The target is UPF0738 protein Bsph_1225 from Lysinibacillus sphaericus.

Target sequence: MRKIYTIETSNFEQDQLHFSLNDNEVNLQLKPAGQLIADSDDFAFIYLLDAGEDYHYLRFPPSSWENLVHILQKKKDPILRINDEAIELINFYDELEMLVYNIEGNYNYGAEFVQTVEQHFKAILAE

Starting nanobody, numbered sequentially along the chain: EVQLVESGGGLVQPGRSLTLSCAASGFAFSSSLMGWYRQAPGKQRELVALIIATLTEYADSVKGRFTISRDNAKNSIYLQMNSLRPEDTALYYCAKGRITDDDYSTSDYAYWGQGTQVTVSS

The two are predicted to dock like this:
């Protein structure tokens, strides 16, 4: 079973975005895997967390994409705060920038997904 | 509509290799979770390999012998099967699923090809 954490809250601290989660079942020390993927079927960006024996998935639905635009504007990787841990999501900015530009105009991702990404990230794609 | 077309099955001797191909159409291939499943007679369909972007996962029984790969330009996935054994005999299915889905066999969103037969026998 894939473990998926959906982002619910965020805030800025010193030009760096912090995402906060609570999960009563997390007993593992999670490490950032440095990879972001697009999910065009269920409209999300997903960051991979290394949980030792498998990967856990940090899911960013469209309701969170305003925060992703801020990450691209500030050019800083965000921090995940989960329980008592703080994890810097390494390569997040670089991966997100690459994905947003790769999706722009690329109908292999599906027309509705492409249009949704272009709409939410228009401030970035306009320059 | 989603279409998955497997090819490359056949009869081979133990210890030999085969490459399976699956041509995909009708969906956003580059971001999709794709995989290979197999079903031997009288058994349930089981996972062989998954690929999500560049991340690959394998069943324990095939690790080190099988390799899944993806070619986004050709909308295709492949399964390179080396050191084949009689217990690898099965109907091999290409599958498209969702990242949020753990079990394709019960999912309304999973899609399957027709399967390609692999028979490993002396």

All structures and outcomes here come from computational predictions of the interface, with nothing measured in the lab.

## Candidate 1: R98H/D102L

Both changes sit in the binder's CDR3 loop, where R98 forms a salt bridge with target D42 and D102 forms another with target R2. The candidate scores below the starting design, our template. H98 only rests against target D41, and L102 lies along target K3 and I4. Losing both charge pairs is the likely cost.

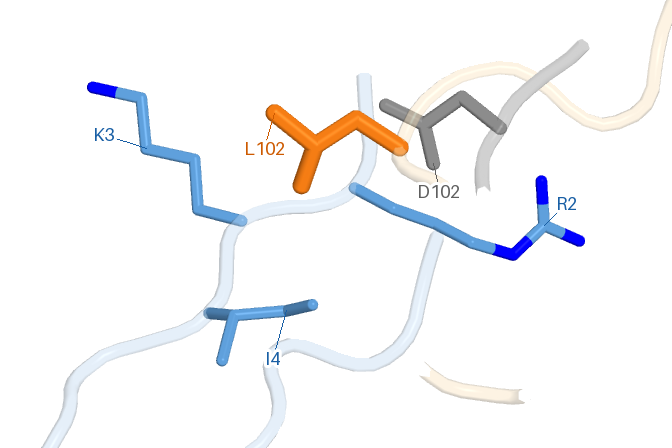
D102L near target R2, K3 and I4, with the old binder overlaid on the new pose, the old side chain gray, the new one orange and target residues blue. Only one of the repeated predictions is pictured each time, with dashes for its possible hydrogen bonds; the text goes by what most predictions agree on, which may be fewer bonds.

## Candidate 2: R98K/D102Y

The same binder residues, partners of target D42 and R2, now become lysine and tyrosine. Predicted affinity decreases. The binder has no reliable placement, so there are no new contacts to interpret, but keeping a positive charge at 98 is not enough in this pairing.

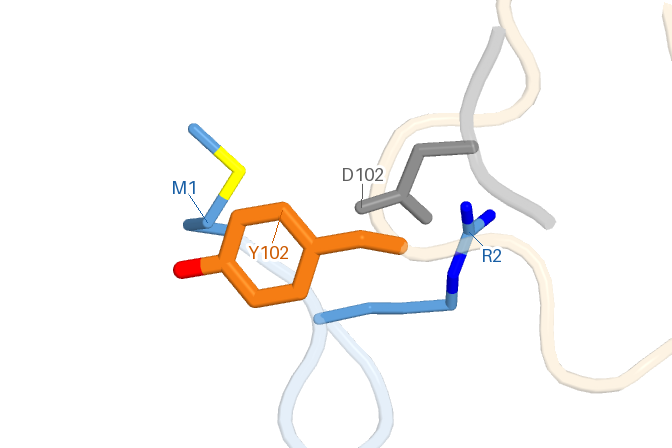
D102Y beside target M1 and R2.

## Candidate 3: I52Y/I99W

Two binder isoleucines become aromatic: I52 in CDR2, which touches target Y57, and I99 in CDR3, which nestles against target D39, I46 and Y57. This pair is predicted to diminish binding sharply. No convincing bound arrangement emerges, perhaps because one or both rings are too bulky for this surface.

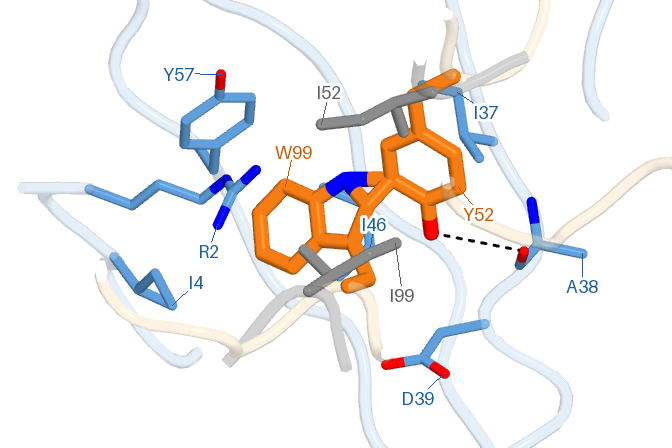
I52Y/I99W with target residues including I37, D39, I46 and Y57.

## Candidate 4: A28V/D101E

Binder A28, in CDR1, leans on target Y109, while D101 in CDR3 makes a backbone hydrogen bond to target R2. Enlarging both probably lowers predicted affinity. V28 still meets target Y109, and E101 reaches target K3 and I4. Nearby, binder I99 and T100 lose hydrogen bonds to target R2 and D42, suggesting an unsettled CDR3.

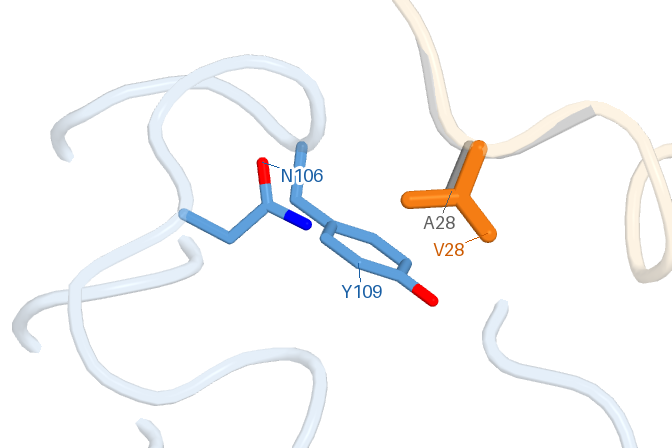
A28V near target N106 and Y109, with the old binder overlaid on the new pose.

## Candidate 5: S31N/I52Y

In CDR1, binder S31 hydrogen-bonds to target S40 and touches Y109; in CDR2, I52 meets target Y57. The candidate is predicted to bind more weakly. Y52 keeps that contact and adds target I37, but N31 touches only I37, and binder T100 loses its bond to target D42. The lost hydrogen bonds may outweigh the added packing.

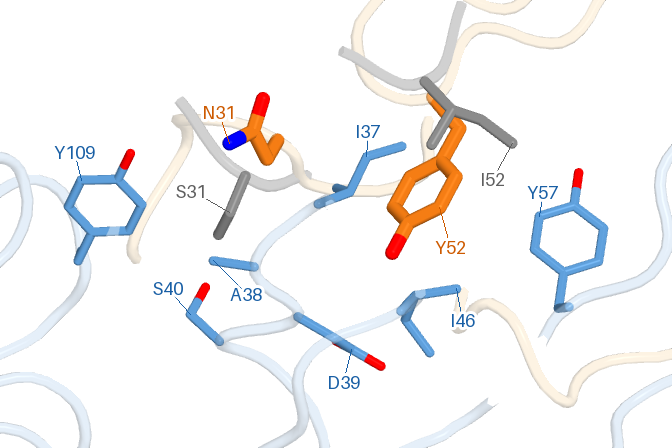
S31N/I52Y with target residues including I37, S40, Y57 and Y109.

## Candidate 6: I52W/R98H

Tryptophan replaces binder I52, next to target Y57, and histidine replaces R98, the salt-bridge partner of target D42. The result scores far below the template. Its position on the target is uncertain, though extra bulk at 52 and a mostly neutral side chain at 98 are both plausible liabilities.

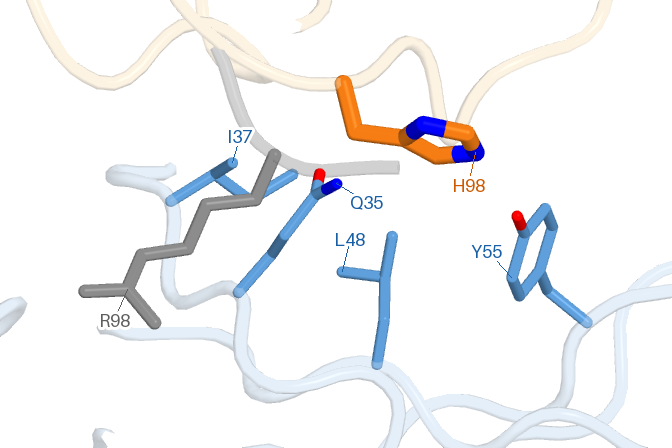
R98H with target Q35, I37, L48 and Y55, the old binder overlaid on the new pose.

## Candidate 7: L55Y/D102Y

Binder L55, in CDR2, rests on target Y55, and binder D102 contacts target M1 and R2. With tyrosine at both positions, predicted affinity is essentially unchanged. The new tyrosines hydrogen-bond to the target backbone at Y55 and I4, respectively, and binder Y104 bonds to target R2. These gains may offset the missing salt bridge.

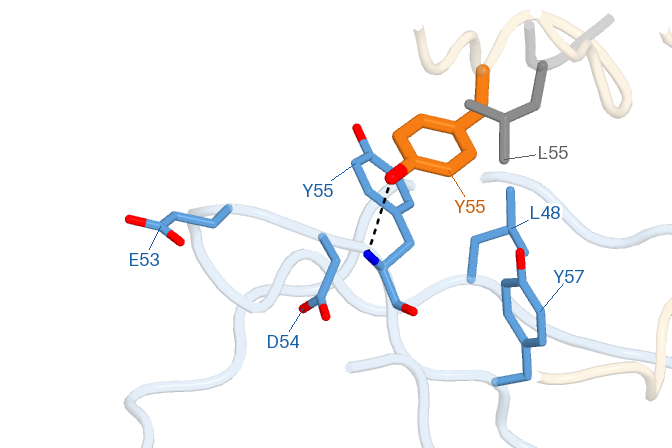
L55Y among target L48, E53, D54, Y55 and Y57.

## Candidate 8: A53L/D102E

Leucine replaces CDR2's A53, which only grazes target I37, while glutamate lengthens binder D102, the partner of target R2. The candidate probably scores below the template. L53 reaches target I37, L48 and Y55, but the binder shifts: its L55 leaves target Y55, and E102 hardly meets R2. The new packing seems to come at the expense of existing contacts.

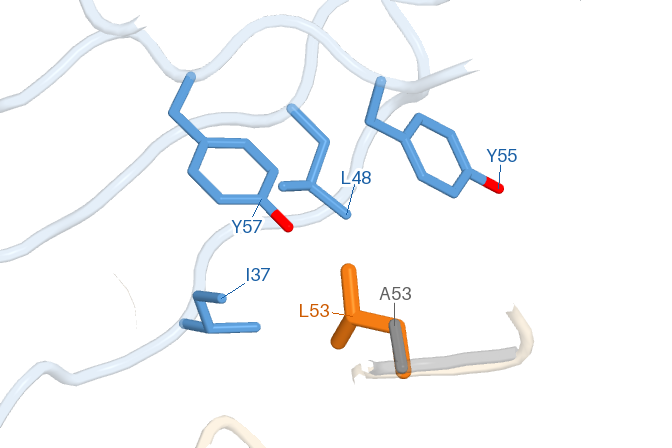
A53L near target I37, L48, Y55 and Y57, with the old binder overlaid on the new pose.

## Candidate 9: L55V

This single change shortens the binder leucine that lies against target Y55. It is predicted to boost binding, and the candidate becomes the template. Valine keeps the contact, while binder A28 gains a backbone-to-backbone hydrogen bond with target N108. A smaller side chain in CDR2 may let CDR1 settle closer.

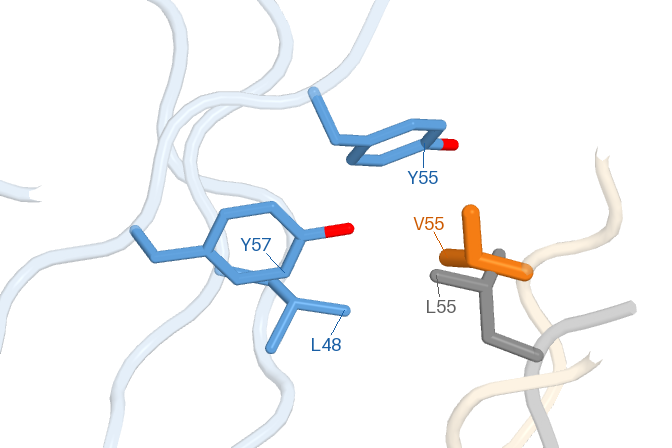
L55V beside target L48, Y55 and Y57.

## Candidate 10: S31D/S105R

In the new template, binder S31 just brushes target I37, A38 and Y109, and S105 in CDR3 has no lasting contact. The candidate scores about level, so neither change is kept. D31 packs against target I37 and A38 and hydrogen-bonds to Y109, while R105 finds no stable partner. The contacts don't explain why there is no gain.

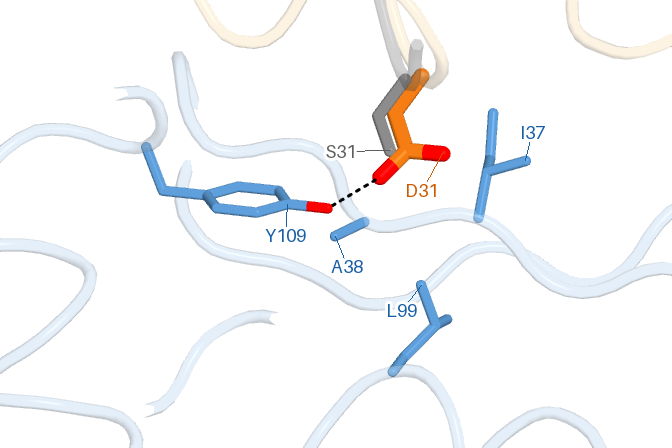
S31D with target I37, A38, L99 and Y109.

## Candidate 11: S31D/G97L

Aspartate again replaces binder S31, with its faint contacts to target I37, A38 and Y109, and leucine replaces CDR3's G97, which skims target D41. Predicted affinity increases, and both changes enter the template.

D31 now packs against all three of those neighbors and hydrogen-bonds to target Y109, whose hydroxyl is a natural partner for a carboxylate. Binder E57 also gains a salt bridge to target R2, although I99 and D101 lose their backbone bonds to it. L97 has no consistent contact and might act by restricting the loop's flexibility, but neither change is tested alone.

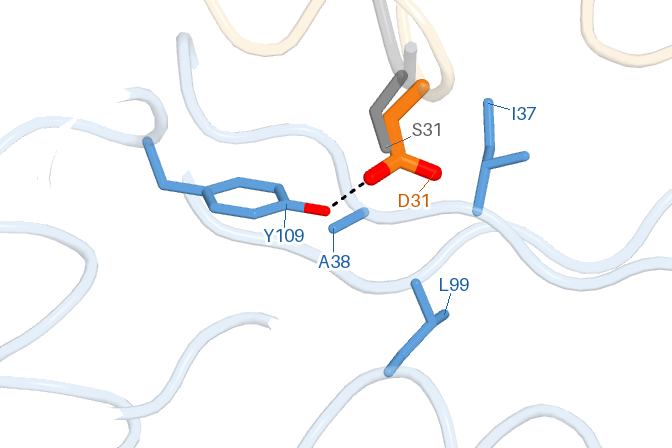
S31D shown against target I37, A38, L99 and Y109.

## Candidate 12: I52F/K96N

Binder I52 now sits against target I37 and Y57, and K96 in CDR3 forms a salt bridge with target D41. With phenylalanine and asparagine in their places, the nanobody is predicted to bind far more weakly. It finds no dependable pose. Crowding at 52, the lost charge at 96 or both could be responsible.

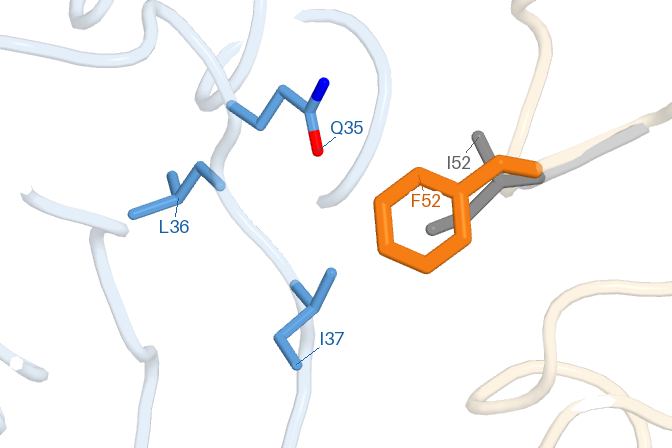
I52F near target Q35, L36 and I37, with the old binder overlaid on the new pose.

## Candidate 13: S32A/V55L

Binder S32, in CDR1, makes no persistent contact, while V55 touches target L48 and Y55. Changing the first to alanine and returning the second to leucine scores above the template, and both changes carry forward.

L55 keeps those contacts and extends to target Q35, and binder I52 picks up target L48. Fuller packing may help. Since valine outscored leucine earlier, either the preference at 55 depends on the surrounding sequence or S32A contributes indirectly.

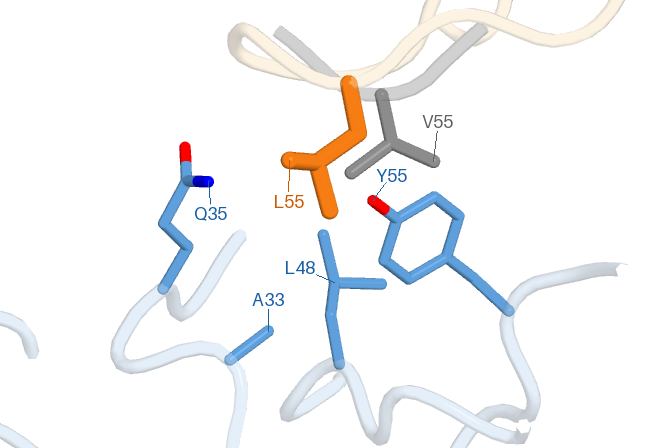
V55L among target A33, Q35, L48 and Y55.

## Candidate 14: D31N/S107D

One change neutralizes binder D31, which touches target I37 and A38 and hydrogen-bonds to Y109. The other puts a charge at S107, a CDR3 residue with no regular target partner. Predicted affinity decreases, and the template stays. N31 retains only target I37, and binder T100 loses hold of target D42. The missing bond to Y109 is a plausible cause, though D107 may also disturb CDR3.

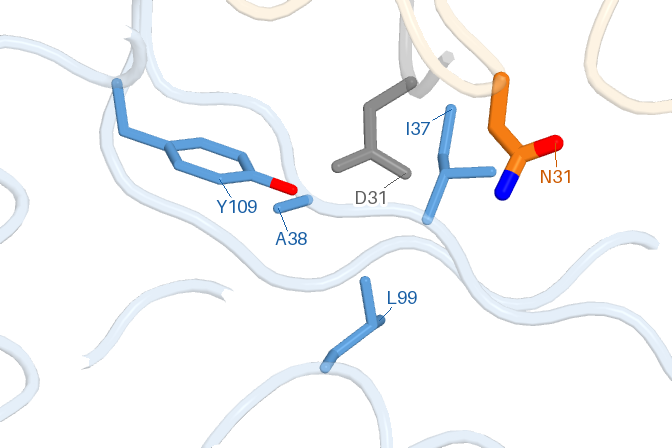
D31N beside target I37, A38, L99 and Y109.

## What this target wants

The best design is candidate 13, which differs from the start by S31D/S32A/G97L. It is predicted to bind far more tightly than the starting nanobody, with a confidently modelled interface.

Final sequence: EVQLVESGGGLVQPGRSLTLSCAASGFAFSDALMGWYRQAPGKQRELVALIIATLTEYADSVKGRFTISRDNAKNSIYLQMNSLRPEDTALYYCAKLRITDDDYSTSDYAYWGQGTQVTVSS

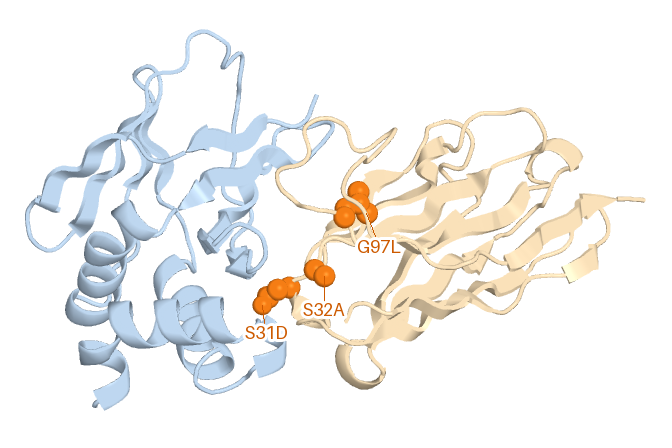
The whole final complex, with the target pale blue, the binder pale orange and the side chains that differ from the start as orange spheres.

The predictions favor moderately sized aliphatic side chains against the target's strands. Binder I52 covers target I37, L48 and Y57, binder L55 meets target Q35, L48 and Y55, and binder I99 lies on target D39 and Y57. Position 55 is forgiving, with leucine and valine each appearing in an improved design.

Around that patch, they favor matched polar partners. In CDR1, A28 bonds to the backbone of target N108, and D31 hydrogen-bonds to target Y109. Positive binder residues K96 and R98 pair with target D41 and D42, supported by a hydrogen bond from T100, while the binder's acidic E57 pairs with target R2. Binder A32 and L97 make no stable contacts, so any benefit from them is probably indirect.

The clearest thing to avoid is an aromatic ring at binder position 52. Every candidate with one scores lower, as does every candidate that replaces K96, R98 or I99 or puts asparagine at 31. Those changes all come in pairs, so individual blame is uncertain, but the predictions favor keeping the isoleucines, the positive charges and the aspartate at 31.